# Side-chain swaps in a nanobody against an LCCL domain-containing protein

The target was an LCCL domain-containing protein from Spirochaetia.

Target sequence: MRIKWILPILSVVALAACGPKPIDVQCTDSVQKIKTMTEGKNEFAVKCPAGCGQGSIWGTDIYTTDSSICKAALHAGVIKQDGGKVSVELLPGQDSYEGSERNGVTTSSWPSYGSSFKVK

Starting nanobody (VHH), numbered sequentially along the chain: QVQLQESGGGLVQAGGSLRLSCAVSGITVTTANMYWYRQAPGKQRELVAIIPSDGTTRYADSAKGRFTISRDNTKNTVYLQMDNLKPEDTAVYYCNAFRRNVHYWGQGTQVTVSS

Structure prediction before any mutation:
């Protein structure tokens, strides 16, 4: 008599589909602009539209929180000009931010600012 | 070749005003991030104001409410209007252009504010 032990293969499947909905943002929106929509979380996702390249940004890899999120994501190479989902992580402020030109985007230098973010 | 030439510095009494100019050739000011820096004797160079290519200005705390950065695109020139000048504003003022990962510096113009 054979014992047929069939392990459930579906243990991983359906649960991966239910992440938090990204915040829909405009190309120039900053963390400060959307602060009330983040529910106080230090990490959240946004959905950037296509064609973002507008707005001001300060820094490289780590940006001031008044920088445009989607333009920072273009600069960091997290999205291309077709837009997409961007994960944002809030960080402490820094005493300086160095501007650079990457991926066709130019950022500005700034000395001290009270809060920062990075994108992934 | 890119060149930046500052002018408009000089001696002024406290409470007075000066307008600095930065004439730029070799690049178009609307395609660069344009900065004003200053350096007092024995101190580190400090940022005063920026006008990025998109035109959104920002100021250091020491300059807010007294200084205004602007540009005239037909003259390819950047300005720093300095009002209500104080002795602590005494410094050499430098124009800087940042474009394509390169910083270009002017020679500087002296501002001296007497009490």
């Amino acid at each position: 008599m054979r014992i047929k032990w069939i392990l459930p293969i579906l243990s991983v499947v359906a649960l991966a589909a239910c992440g938090p909905k990204p915040i829909d943002v405009q190309c120039t929106d900053s963390v400060q602009k959307i602060k009330t929509m983040t529910e106080g979380k230090n990490e959240f996702a946004v959905k950037c539209p296509a064609g973002c390249g507008q707005g001001s940004i300060w820094g490289t890899d780590i940006y001031t929180t008044d920088s445009s999120i989607c333009k920072a994501a273009l600069h960091a190479g997290v999205i291309k000009q077709d837009g997409g989902k961007v994960s944002v992580e809030l960080l402490p402020g820094q005493d300086s931010y160095e501007g650079s030109e990457r991926n066709g985007v130019t950022t500005s230098s700034w000395p001290s600012y009270g809060s920062s973010f990075k994108v992934k | 070749q890119v060149q930046l030439q500052e002018s408009g510095g000089g001696l002024v009494q406290a409470g007075g005003s000066l307008r600095l100019s930065c004439a730029v050739s070799g690049i178009t000011v609307t395609t660069a991030n344009m900065y004003w820096y200053r350096q007092a004797p024995g101190k580190q160079r400090e940022l005063v104001a920026i006008i990025p290519s998109d035109g959104t200005t920002r100021y250091a705390d020491s300059a807010k409410g007294r200084f205004t950065i602007s540009r005239d695109n037909t003259k390819n020139t950047v300005y720093l209007q300095m009002d209500n000048l104080k002795p602590e504003d005494t410094a050499v003022y430098y124009c800087n252009a940042f474009r394509r990962n390169v910083h270009y510096w002017g020679q500087g113009t002296q501002v001296t504010v007497s009490s």

All structures and binding effects here are computed predictions, with no laboratory measurement behind them.

## Trial 1: His103Arg

His103Arg was expected to weaken binding. In the binder's CDR3, His103 had only grazed target Glu98, whereas arginine formed a salt bridge with it and a hydrogen bond to target Ser109. Those added contacts did not explain the loss, and the histidine stayed.

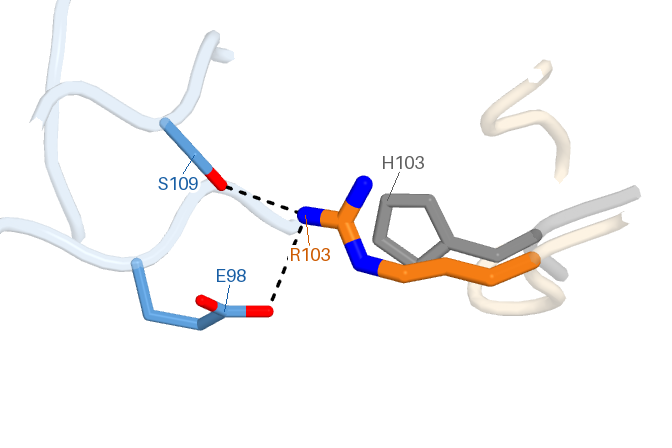
His103Arg near target Glu98 and Ser109, with the old side chain gray, the new one orange and target residues blue. Only one of the repeated predictions is pictured each time, with dashes for its possible hydrogen bonds; only those that persist from model to model count as bonds in the text.

## Trial 2: Ile50His

Given Ile50His, predicted binding dropped sharply. Ile50, in CDR2, had rested against target Trp110, and with histidine there the complex could not be modelled reliably. A polar ring was probably a poor substitute for a branched hydrocarbon beside that tryptophan.

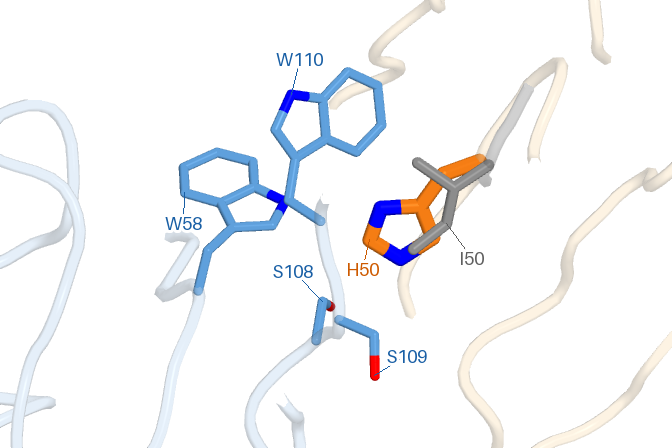
Ile50His with target Trp58, Ser108, Ser109 and Trp110.

## Trial 3: Phe98Ile

The modelled interface after Phe98Ile was much less stable. The CDR3 phenylalanine had lain against Gly99 and Ser100 in a target loop, and the variant found no convincing binding position. Glycine leaves the backbone exposed, which may suit a broad, flat ring better than a branched side chain.

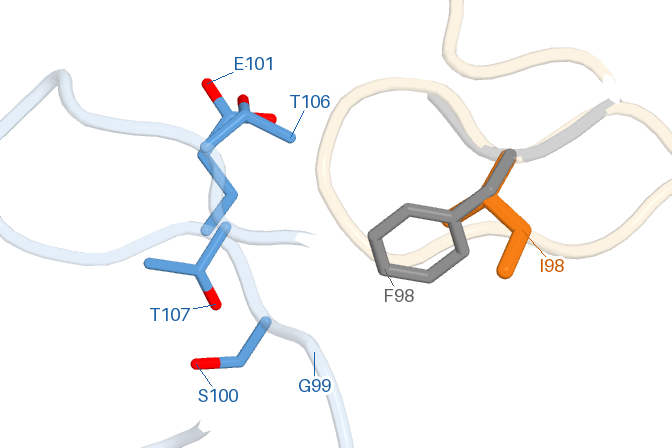
Phe98Ile laid onto the working design's pose, near target Gly99, Ser100 and Thr106.

## Trial 4: Asn33Leu

Asn33Leu in the binder was expected to lower affinity greatly. From CDR1, Asn33 had hydrogen-bonded to target Ser108 and to the backbone of target Thr107. Leucine is similar in size, but its side chain can make neither bond, which probably explained why the variant had no dependable docked structure.

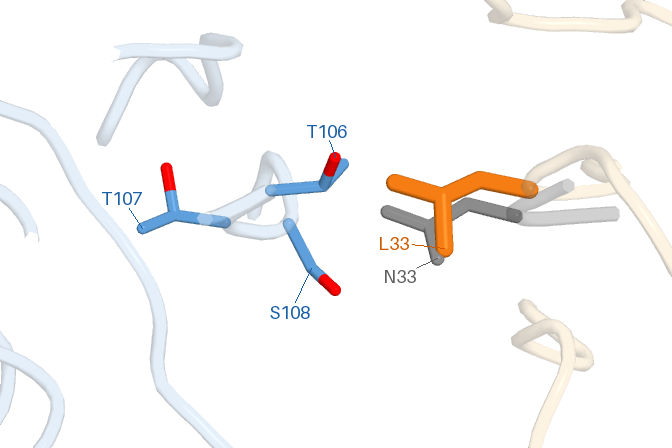
Asn33Leu beside target Thr106, Thr107 and Ser108.

## Trial 5: Thr56Asn

Next came Thr56Asn, and the computed verdict was a gain. The CDR2 threonine had made only glancing contact with the target's Ser56, while asparagine hydrogen-bonded to it. The amide reaches a little farther than threonine's hydroxyl, which plausibly helped it meet this loop. The swap was carried into the working design.

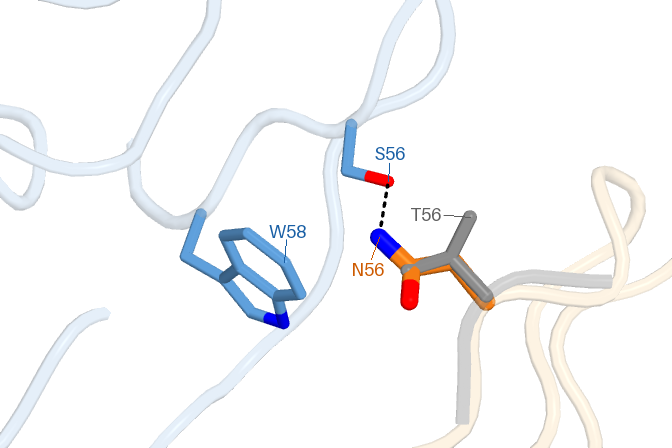
Thr56Asn next to the target's Ser56 and Trp58.

## Trial 6: Arg58Tyr

With Arg58Tyr, the binder's predicted affinity fell steeply. Arg58, in CDR2, had done two jobs, lying against target Trp58 and Trp110 while forming a salt bridge with target Asp66. Tyrosine left the binding arrangement uncertain. It could offer a ring to the tryptophans, but apparently could not replace arginine's combination of reach, shape and charge.

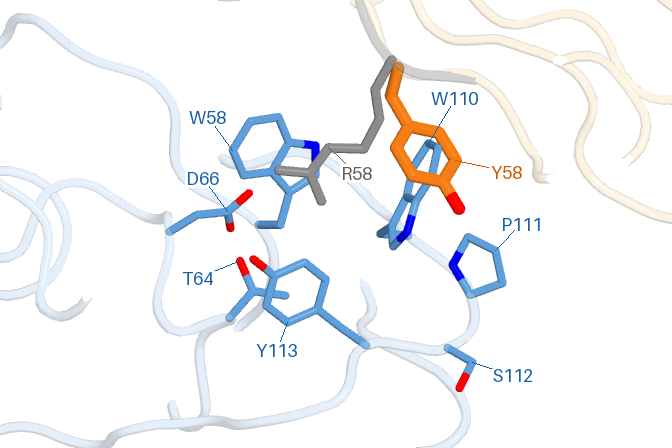
Arg58Tyr overlaid on the working design's pose, among target Trp58, Asp66 and Trp110.

## Trial 7: Asn101His

Asn101His was expected to weaken binding severely. The binder's Asn101, in CDR3, had nestled against the target's Glu101 and hydrogen-bonded to its backbone. The histidine variant could not be placed with confidence. Histidine can form hydrogen bonds too, so its bulk or geometry was the likelier problem.

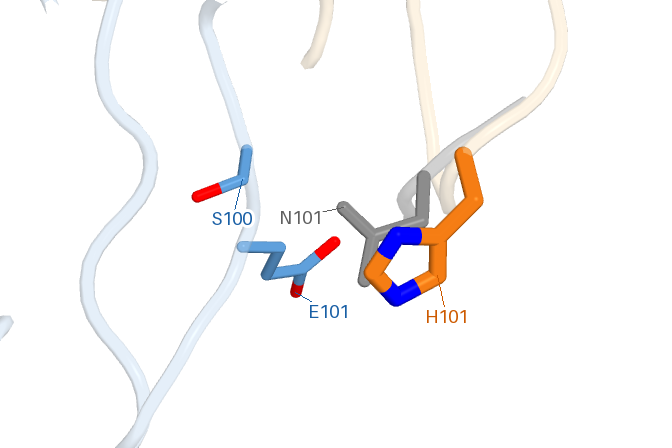
Asn101His beside the target's Ser100 and Glu101.

## Trial 8: Phe98Glu

Computed binding dropped a long way given Phe98Glu. In the working design, Phe98 now covered target Thr106 as well as Gly99 and Ser100, and glutamate yielded no trustworthy complex. It put a charge against uncharged residues, but since neutral isoleucine had also fared badly, loss of the ring was the simpler explanation.

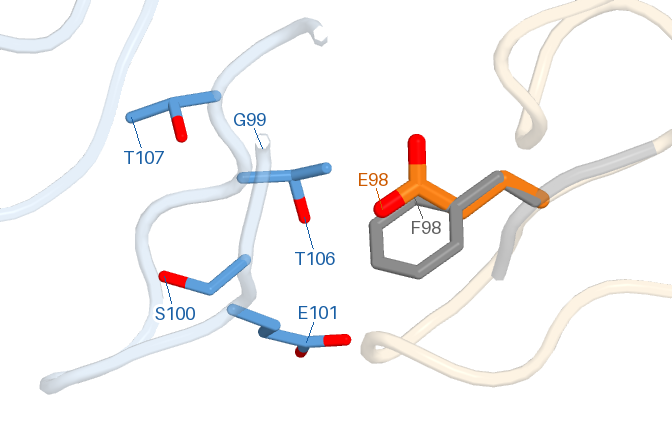
Phe98Glu superimposed on the working design's pose, near target Gly99, Ser100 and Thr106.

## Trial 9: Arg58Trp

After Arg58Trp, the interface was predicted to be far less stable. Arginine's contacts with target Trp58, Trp110 and Asp66 gave way to an unresolved binding mode. Tryptophan is bulky and cannot form a salt bridge, and together with the tyrosine result this suggested that aromatic neighbours did not make this a site for another ring.

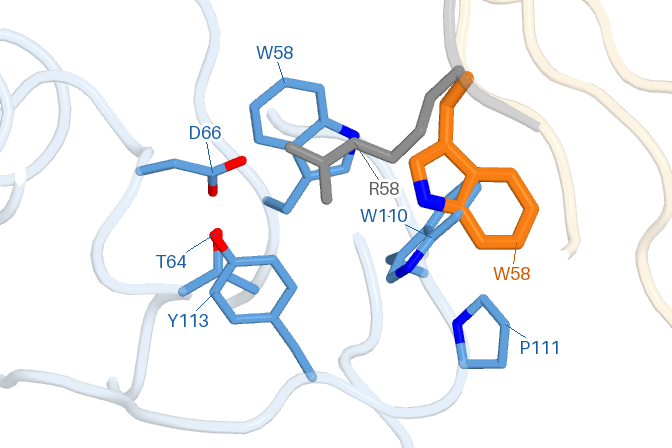
Arg58Trp laid onto the working design's pose, with target Trp58, Asp66 and Trp110.

## Trial 10: Tyr35Leu

Tyr35Leu was expected to cost the binder much of its affinity. Tyr35, in CDR1, had pressed against target Ser109 and hydrogen-bonded to its backbone. With leucine, no reliable placement emerged. The shorter side chain has no hydroxyl, so it presumably gave up both the reach and the bond.

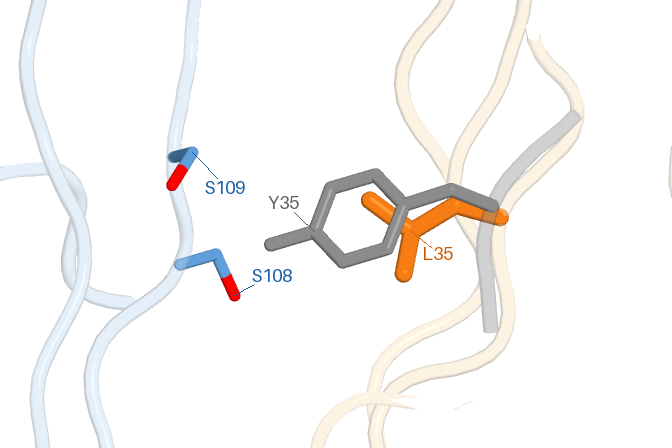
Tyr35Leu near target Ser108 and Ser109.

## Trial 11: Tyr35Asn

The computed verdict on Tyr35Asn was a heavy loss. Where tyrosine had held target Ser109, asparagine made no consistent contact with the target. Hydrogen-bonding ability alone was apparently insufficient, and the position seemed to need tyrosine's length to deliver a polar group to the target backbone.

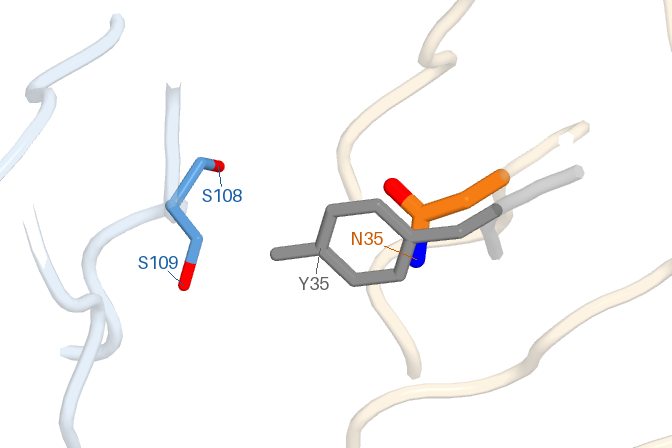
Tyr35Asn near target Ser108 and Ser109.

## Trial 12: Pro52His

Pro52His modified the binder's CDR2, and predicted affinity fell sharply. Proline had merely brushed target Ser108, yet the histidine variant had no well-defined bound position. So faint a contact explained little. Proline may have been holding the loop in shape, or the larger ring may have lacked room.

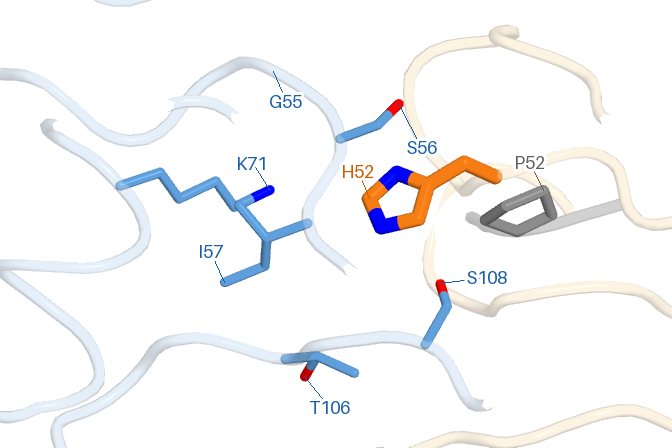
Pro52His with target Gly55, Ser56, Lys71 and Ser108.

## Trial 13: Ser53Lys

Ser53Lys was expected to improve binding greatly. Ser53, in CDR2, had made no lasting contact with the target, whereas the long lysine lay against target Thr106.

Its neighbours changed too. The binder's Asp54 gained a salt bridge with Lys71, on a target helix, and the binder's Asn56 now hydrogen-bonded to target Ser56 through its own backbone instead of its side chain. The benefit probably came from a better seating of the whole loop as well as from the new packing. Lys53 joined Asn56 in the working design.

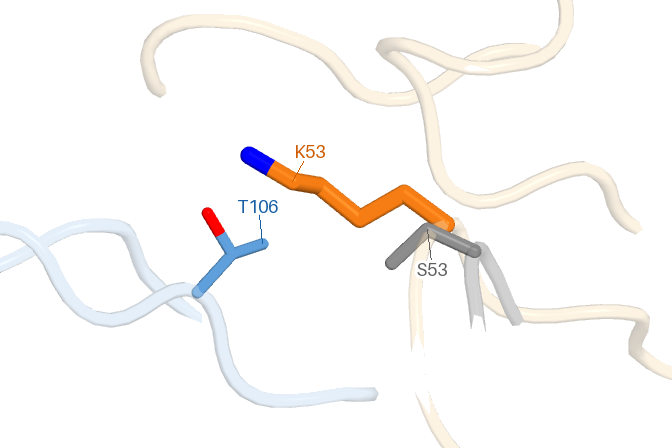
Ser53Lys beside target Thr106.

## Trial 14: Arg58Trp with Lys53 present

Given Arg58Trp in the updated working design, predicted binding again dropped steeply. Arg58 had still been bridging to target Asp66 and lying against target Trp58 and Trp110, and tryptophan again produced no credible complex. The added contacts elsewhere in CDR2 apparently could not compensate.

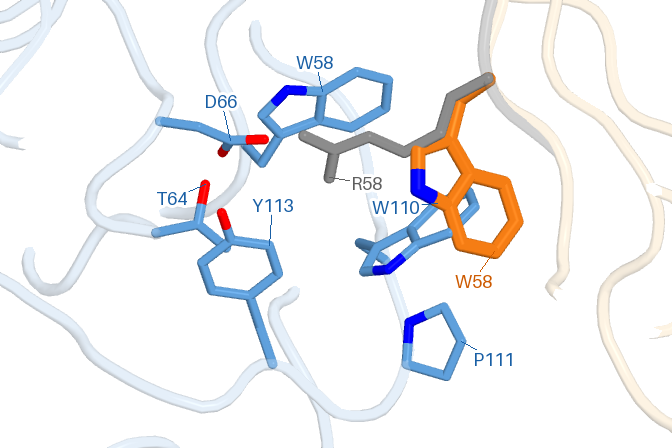
Arg58Trp overlaid on the working design's pose, among target Trp58, Asp66 and Trp110.

## Trial 15: Asp54Leu

The computed interface after Asp54Leu was much less stable. The CDR2 aspartate had formed the salt bridge with target Lys71, while leucine only skimmed that residue and target Gly55. The binder's Lys53 also lost its contact with target Thr106, suggesting that the charge pair had helped hold this stretch of the loop in place.

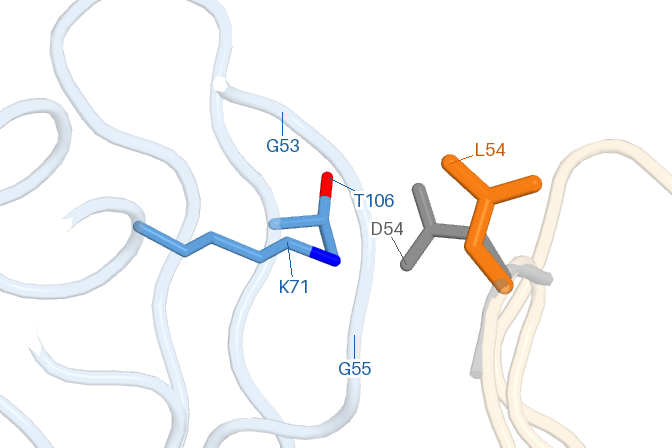
Asp54Leu near target Gly55, Lys71 and Thr106.

## Trial 16: Asn101Ser

Asn101Ser in the binder was expected to lower affinity. The shorter serine hardly reached the target's Glu101, losing asparagine's packing and its hydrogen bond to that residue's backbone. The setback was smaller than with histidine earlier, and together the two trials suggested that a mid-sized amide fitted best.

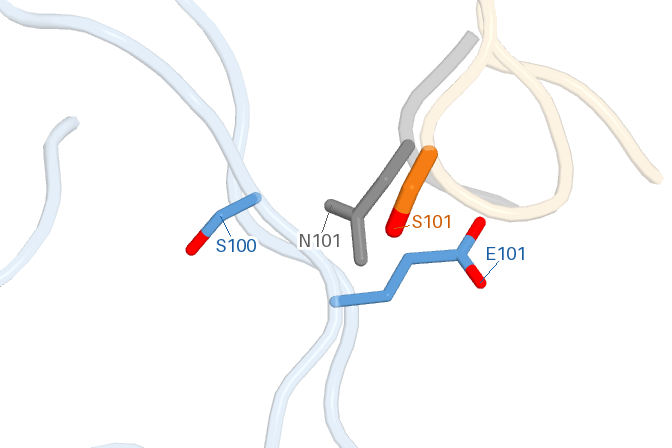
Asn101Ser beside the target's Ser100 and Glu101.

## Trial 17: Arg58Lys

For Arg58Lys, the computed verdict was a large loss. Lysine kept the salt bridge with target Asp66 and the packing against target Trp58 and Trp110, and it also reached target Tyr113. Meanwhile, the binder's Ile50 traded its contact with target Trp58 for one with target Ser108.

These changes did not readily explain so large a drop. Arginine's flat guanidinium group may have fitted against the tryptophans better than lysine's compact amine, since positive charge alone was not enough.

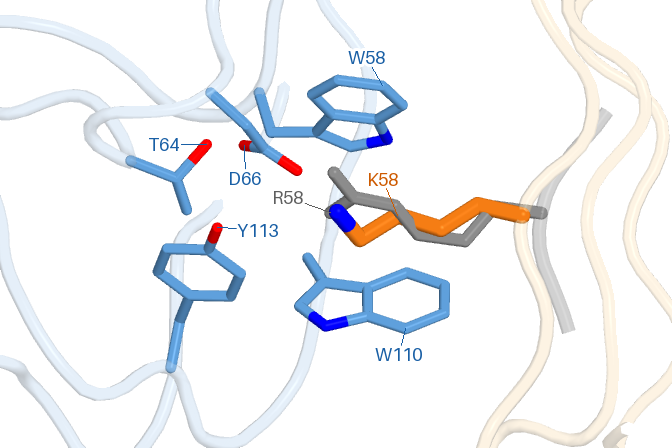
Arg58Lys among target Trp58, Asp66, Trp110 and Tyr113.

## The best design

The best design carried Thr56Asn and Ser53Lys, both in CDR2. It was predicted to bind far better than the starting nanobody, although confidence in its modelled interface was only moderate.

Final sequence: QVQLQESGGGLVQAGGSLRLSCAVSGITVTTANMYWYRQAPGKQRELVAIIPKDGNTRYADSAKGRFTISRDNTKNTVYLQMDNLKPEDTAVYYCNAFRRNVHYWGQGTQVTVSS

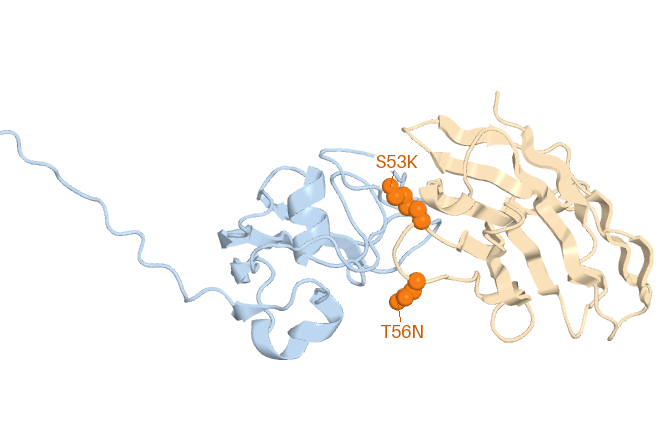
The whole final complex, with the target pale blue, the binder pale orange and the side chains that differ from the start as orange spheres.

## What this target wants from a binder

At the target's tryptophans, the predictions favored aliphatic packing alongside arginine. Binder Ile50 and Arg58 met both Trp58 and Trp110, with Arg58 also pairing with Asp66. Leu47, an untested framework residue, added packing against target Trp110 and Pro111.

Along the target's loops, they favored side chains sized to reach the backbone: binder Asn33 for Thr107 (also bonding to Ser108), Tyr35 for Ser109 and Asn101 for Glu101. The backbone of binder Arg100 bonded to target Glu101 too, and the flat ring of binder Phe98 covered target Gly99, Ser100 and Thr106.

The predicted gains came from CDR2 positions that had made little or no contact. That loop did best with proline at 52, a long lysine at 53 against target Thr106, an acid at 54 facing target Lys71 and asparagine at 56 beside target Ser56.

The predictions argued against rings or lysine at binder position 58, histidine at 50, 52 or 101, shorter side chains at 35 or 101, leucine at 33 or 54, and removing the ring at 98. They also cautioned against trusting a salt bridge by itself, since Arg103 added one and Lys58 kept one, yet both were predicted to weaken binding.